Mutating a minibinder against a Mycobacteroides bacteriophage protein

The starting design is a 90-residue minibinder that sits against a bacteriophage protein from Mycobacteroides, meeting it mainly through its second and eighth strands.

Target sequence: MSGEQISRAQARKSLEGPVYKVVSKYMRKGFKLTKGGHLYTIWCPCGGVGGKGWFSVNGTPNDADHHAQQIERFCRKCPKKPH

Starting design: DKVIVEVPSKEVGNAKGKPVKVPTSPNMTIEVAIDKGRVRIIVDNPDFKIDKVDILRDGDTLTIIINGEYEFVFRLKDGKWVFDYAQQIN

The two are predicted to dock like this:
Amino acid sequence: MSGEQISRAQARKSLEGPVYKVVSKYMRKGFKLTKGGHLYTIWCPCGGVGGKGWFSVNGTPNDADHHAQQIERFCRKCPKKPH
Amino acid sequence: DKVIVEVPSKEVGNAKGKPVKVPTSPNMTIEVAIDKGRVRIIVDNPDFKIDKVDILRDGDTLTIIINGEYEFVFRLKDGKWVFDYAQQIN
Repeated sequence: MSGEQISRAQARKSLEGPVYKVVSKYMRKGFKLTKGGHLYTIWCPCGGVGGKGWFSVNGTPNDADHHAQQIERFCRKCPKKPH
Repeated sequence: DKVIVEVPSKEVGNAKGKPVKVPTSPNMTIEVAIDKGRVRIIVDNPDFKIDKVDILRDGDTLTIIINGEYEFVFRLKDGKWVFDYAQQIN
């Protein structure tokens, strides 16, 4: 299982509320989501899946609001960096 | 076939953590396990070279950086290293 792409509909079913909100927001901006094992990966649109801009996503983290903030920070930084 | 590297580190102390497997590409997963004062890194791509492993501690946060590119962050909670997140920044 090497990173199956996940739709926004699938993400809604699998990710806790605050995590889904941030992930879906950036998927609408061209980020891709993949699942491998127990974790998801969100990919910067500049490199796409397999590129050098990615962040691990926990669908059920201990603190979903904090994790959502971590994801948001990554996604904001990714478009501003050289590829 | 796999690449396995173990790195001893005083920064990890006696605490252990559950192994975490992070898919880093469609064809590669990096696994990180912390136990017995060591960090074990397992990569399921035999062509991947581990050139450098930095293990950094700031209080209850442990950061493991592979090749200056892959970052794995753990938090110390109730005597255990709990996986926080991983990312690639280059």

Binder strand 2 lies against target G36, T41 and W54. Strand 8 runs alongside target W54, F55 and S56, sharing backbone hydrogen bonds with that stretch. All structures and effects on binding described here come from a prediction model, not from experiments. Each mutant is made from, and compared with, the best design so far, called the reference.

The first mutant carries Q88E, on binder strand 8, and the modelled interaction gets weaker. The original glutamine rests against target K52 and W54 and hydrogen-bonds to W54, including through its backbone. Glutamate keeps all of this and adds a salt bridge to target K52 and a hydrogen bond to the backbone of target G53. The contacts therefore do not explain the loss. One possibility is that the new bonds fail to repay the cost of drawing a charged group out of water. Q88 stays.

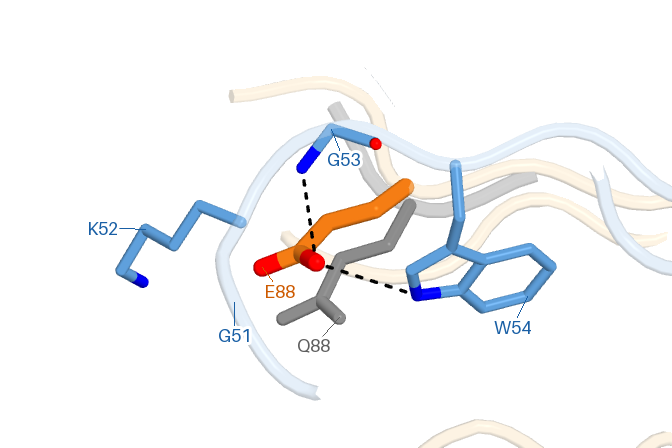
Q88E beside target G51, K52, G53 and W54, with the old side chain in gray, the new one in orange and target residues in blue. Each close-up shows one of several predicted models, with close polar atoms joined by dashes; the text goes by what most predictions agree on, which may be fewer bonds.

Y85K, on the same strand, weakens the modelled interaction. The binder's tyrosine lies against target F55, one aromatic ring on another. With lysine there, the model cannot place the binder reliably, so no new contacts can be read. A flexible, charged side chain is plausibly a poor substitute for a broad ring beside phenylalanine.

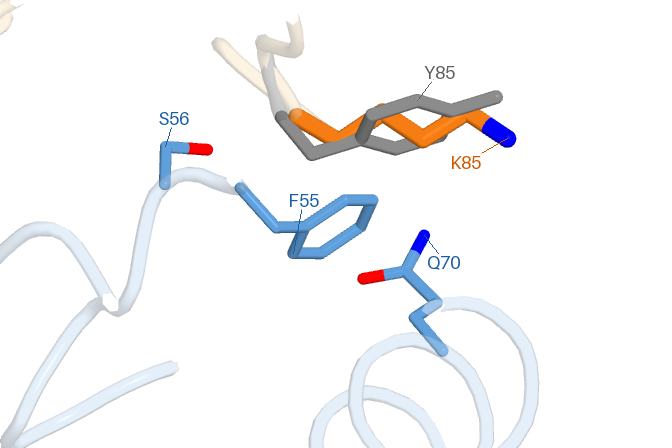
Y85K near target F55, S56 and Q70.

With P26E, Q87R and N90Q together, the modelled interaction becomes much weaker. In the reference, the binder's loop residue P26 sits against target G50, Q87 leans on target F55, and the terminal N90 only grazes target K52. The mutant's position on the target is uncertain. Losing a rigid proline or introducing charges could each matter, but the combination cannot tell us which does.

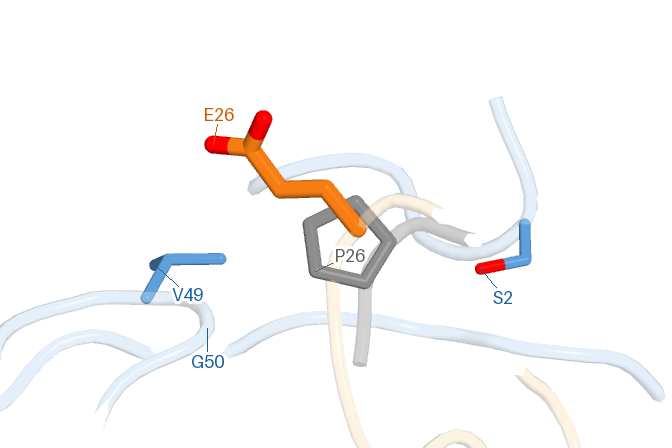
P26E near target S2, V49 and G50.

Next comes P23G, on binder strand 2, and the modelled interaction gets stronger. Proline touches target G36 while its backbone hydrogen-bonds to target T41. Glycine gives up the G36 contact and keeps the bond. Proline restricts backbone angles and is often awkward in a strand, so removing its ring may let this segment settle more comfortably. This mutant becomes the reference.

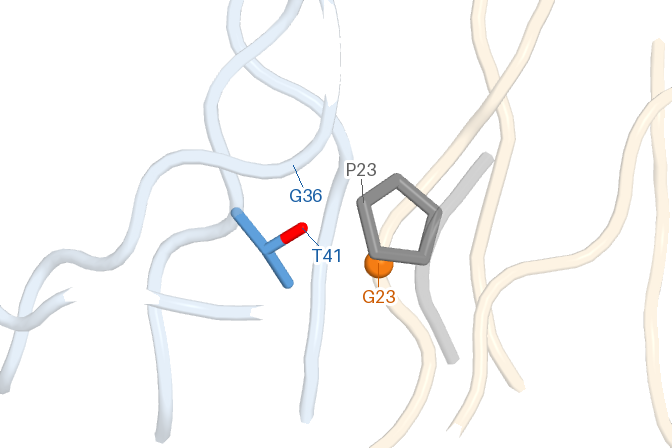
P23G with target G36 and T41.

Combining T24F, A86Y and Q87T leaves the modelled interaction far weaker. Beforehand, binder T24 and A86 both touch target W54, the A86 backbone bonds to target S56, and Q87 meets target F55. Afterward, there is no dependable placement to inspect. A tyrosine might crowd the close backbone pairing at position 86, although none of these mutations can be singled out.

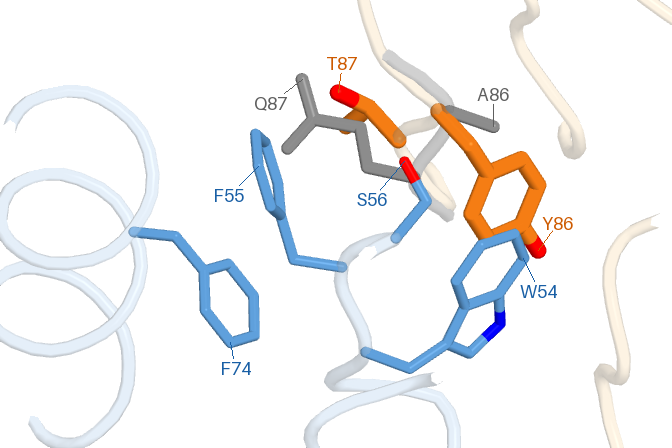
A86Y and Q87T near target W54, F55, S56 and F74, with the mutant superimposed on the earlier design's pose.

Q87R by itself gives a weaker modelled interaction. Arginine still lies against target F55, as glutamine does, but the neighboring binder residue Q88 loses its backbone hydrogen bond to target W54. The longer, charged side chain may shift the end of the strand. This mutation could account for part of the decline in the earlier mutant that also contained it.

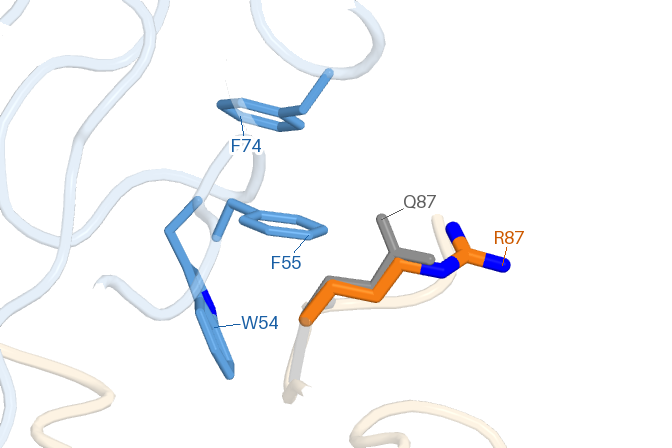
Q87R beside target W54, F55 and F74.

The mutant with T24L, T29S and Q88I shows a large weakening of the modelled interaction. Leucine keeps position 24 in contact with target W54. On binder strand 3, serine at 29 only brushes target S2, where threonine rests against it. Isoleucine at 88 touches target K52, G53 and W54, but the hydrogen bonds to W54 are gone, and binder P26 also loses contact with target V49. Isoleucine has no polar tip to replace glutamine's, which makes it a reasonable suspect, though its effect is not isolated.

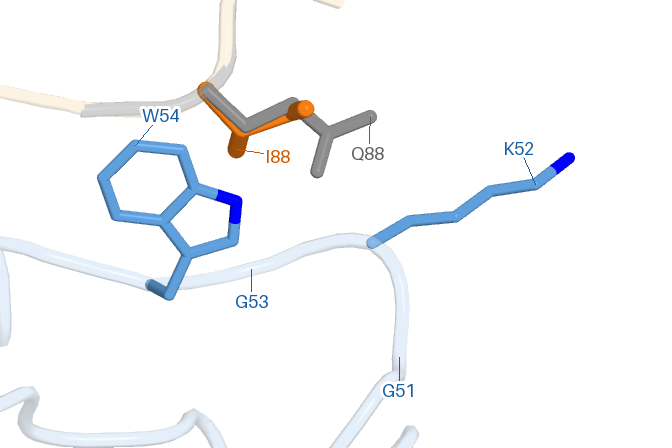
Q88I among target G51, K52, G53 and W54.

For T24Y, on binder strand 2, the modelled interaction is essentially unchanged. Both threonine and tyrosine lie against target W54. There appears to be room for an aromatic ring here, but offering one to a tryptophan does not automatically help. The reference keeps T24.

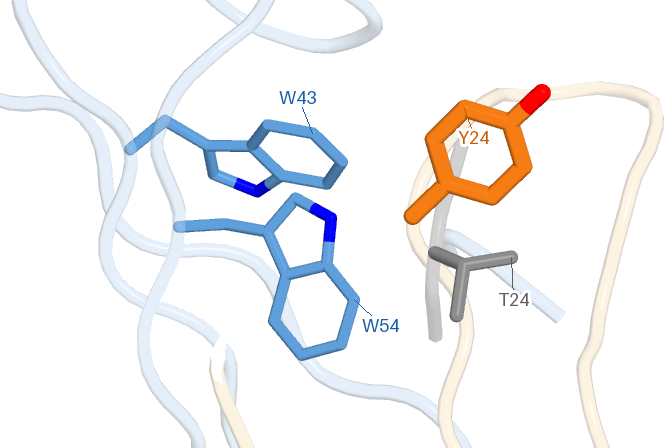
T24Y near target W43 and W54.

D84G, on binder strand 8, makes the modelled interaction weaker. Aspartate hydrogen-bonds to Q70 on a target helix, whereas glycine makes only glancing contact with target H67 and Q70. The lost bond is a likely cause, and glycine's flexibility may also loosen the strand.

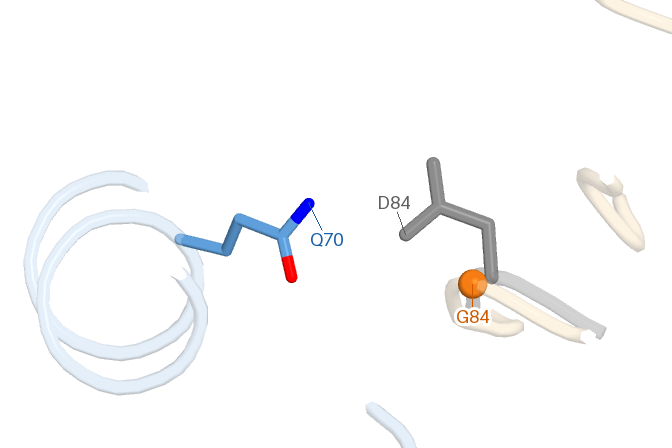
D84G opposite target Q70.

When K21S is introduced on binder strand 2, the modelled interaction gets stronger. Lysine merely skims target G36, H38 and L39. Serine forms backbone-to-backbone hydrogen bonds with target H38 and L39, plus a further bond to the H38 backbone. Nearby, binder V22 gains contact with target L39, and binder T29 now touches target G36 and bonds to its backbone. A small polar side chain seems to let the chains draw together. The gain comes despite binder Q88 losing its backbone bond to target W54, so that bond alone does not decide an outcome. K21S joins P23G in the reference.

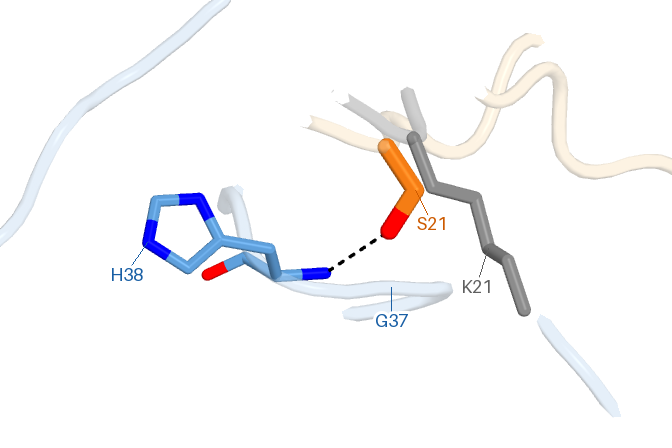
K21S beside target G37 and H38.

Q87Y, back on binder strand 8, weakens the modelled interaction sharply. Tyrosine meets target F55 just as glutamine does. Elsewhere, binder V20 gains contact with target L39, while binder T29 no longer rests on target G36. These modest shifts do not explain so large a drop. Since arginine also fares worse here, position 87 may have little tolerance for side chains bigger than glutamine.

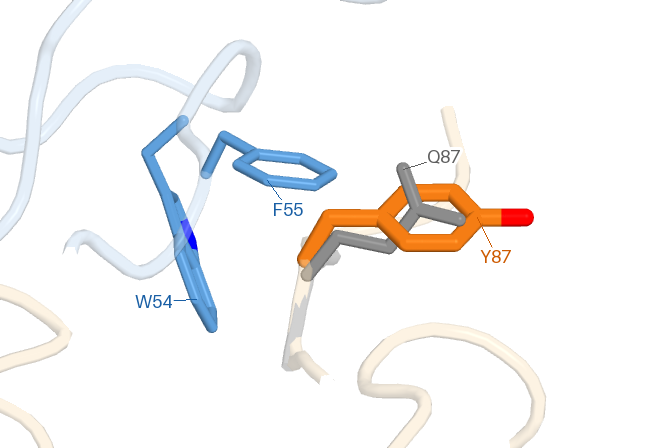
Q87Y next to target W54 and F55.

After F83M, the modelled interaction stays about the same. Methionine takes over the contact that this strand 8 phenylalanine makes with target L39. Both are nonpolar and can cover a leucine, suggesting that an aromatic ring is not required. With nothing gained, F83 remains.

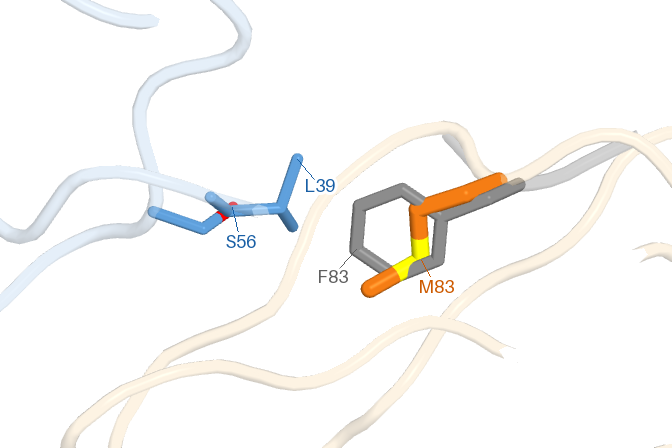
F83M near target L39 and S56.

T24Y, M28S and E69A are made together, and the modelled interaction gets stronger. Tyrosine again keeps position 24 against target W54. On binder strand 3, M28 has a backbone hydrogen bond to target S2, which S28 only brushes. Position 69, on binder strand 7, has no consistent target contact as either glutamate or alanine. Binder Q88 recovers its backbone bond to target W54, while binder T29 loses its bond to target G36. T24Y alone makes no clear difference in an earlier reference, so the benefit may come from the other mutations or from the combination, and the contacts do not settle which. All three are carried forward.

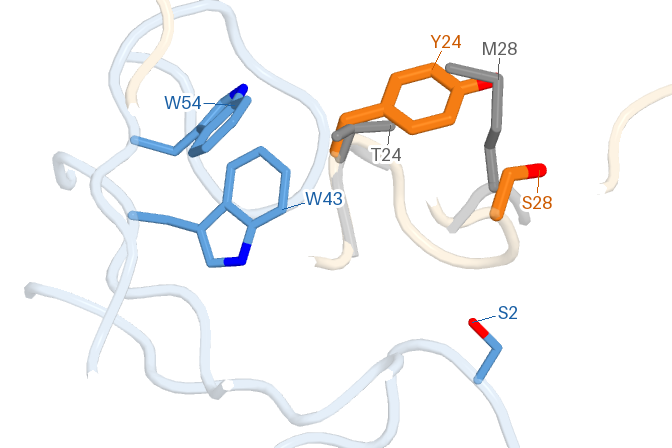
T24Y and M28S with target S2, W43 and W54.

F83L leaves the modelled interaction roughly level. Leucine only just reaches target L39, against which the binder's phenylalanine sits fully. Together with the methionine result, this suggests that the position accepts various nonpolar side chains and that close contact here matters little. The reference again keeps F83.

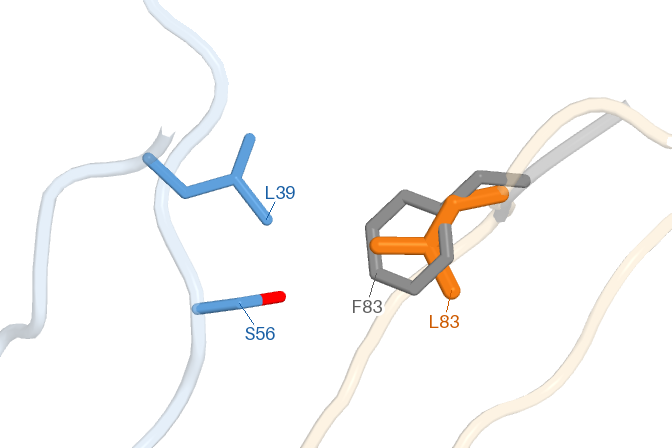
F83L near target L39 and S56.

With D84Y, the modelled interaction gets weaker. The binder's aspartate bond to target Q70 disappears, and tyrosine instead lies against target H66 and hydrogen-bonds to it. Glycine and tyrosine differ greatly in size, yet both lose the Q70 bond and both fare worse. That points to the aspartate and its particular partner as the useful feature.

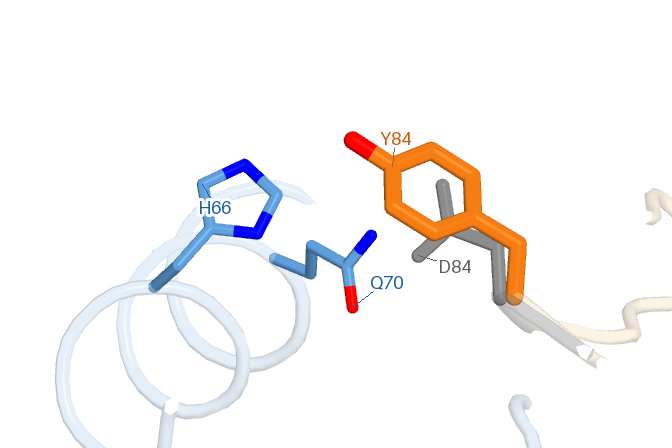
D84Y with target H66 and Q70.

S21H produces a weaker modelled interaction. In the reference, the binder's serine has backbone bonds with target H38 and L39 and further hydrogen bonds to H38. Histidine loses these and only skims target G36 and L39. Binder V22 also comes away from target L39, and a new backbone bond from binder S28 to target S2 does not compensate. Histidine thus behaves much like the original lysine, supporting the idea that a larger side chain holds the backbones apart.

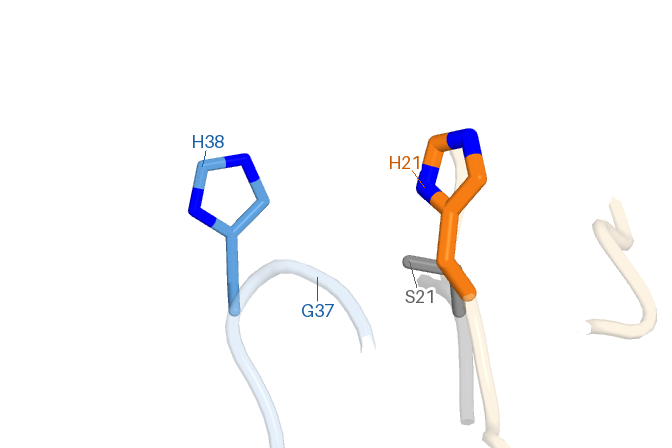
S21H beside target G37 and H38.

Under T29R, A86K and N90V together, the modelled interaction weakens greatly. In the reference, binder T29 touches target G36, A86 touches target W54 and pairs with the backbone of target S56, and N90 grazes target K52. The model finds no trustworthy arrangement for the mutant. This is another large decline involving a big residue at position 86, which hints at limited space, but the accompanying mutations prevent a firm conclusion.

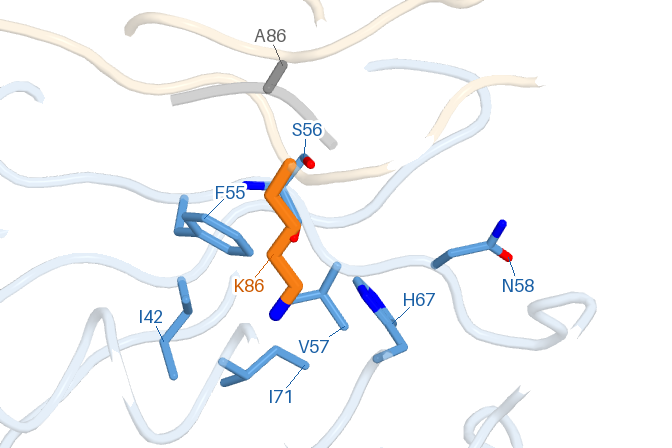
A86K near target I42, F55, S56, V57, N58, H67 and I71, with the mutant superimposed on the earlier design's pose.

The best design overall carries K21S, P23G, T24Y, M28S and E69A. Its modelled interaction is much stronger than that of the starting design, and its interface is predicted with confidence.

Final design: DKVIVEVPSKEVGNAKGKPVSVGYSPNSTIEVAIDKGRVRIIVDNPDFKIDKVDILRDGDTLTIIINGAYEFVFRLKDGKWVFDYAQQIN

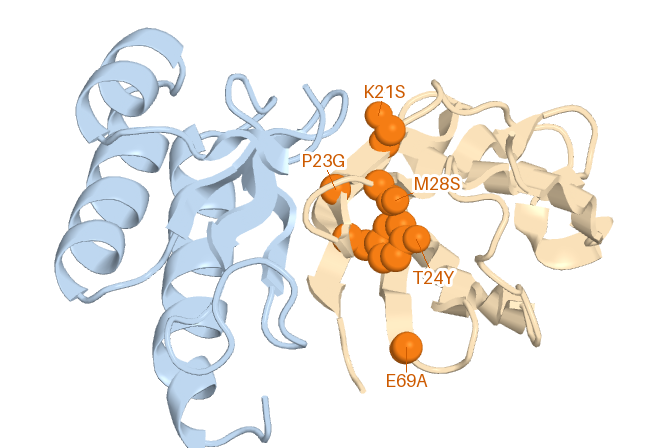
The whole final complex, with the target in pale blue, the binder in pale orange and side chains that differ from the start as orange spheres.

For this target, the predictions favor a binder that brings its backbone close along two stretches. On strand 2, they favor a small polar serine at 21, bonded to target H38 and L39, and glycine over proline at 23, bonded to target T41. Target W54 is the hub, contacted by binder V22, Y24, Y70, A86 and Q88, with threonine also serving at 24. Binder P26 and T29 add contacts with target V49, G50 and G36.

On strand 8, the predictions favor the starting residues: aspartate at 84 for target Q70, tyrosine at 85 and glutamine at 87 for target F55, and neutral glutamine at 88 for target W54. Alanine at 86, whose backbone pairs with target S56, seems worth keeping, although it is never changed alone. Position 83 accepts phenylalanine, methionine or leucine beside target L39. The changes to avoid, by these predictions, are larger side chains at 21 and 87, loss of the aspartate at 84, lysine at 85, glutamate at 88 and, more tentatively, bulk at 86.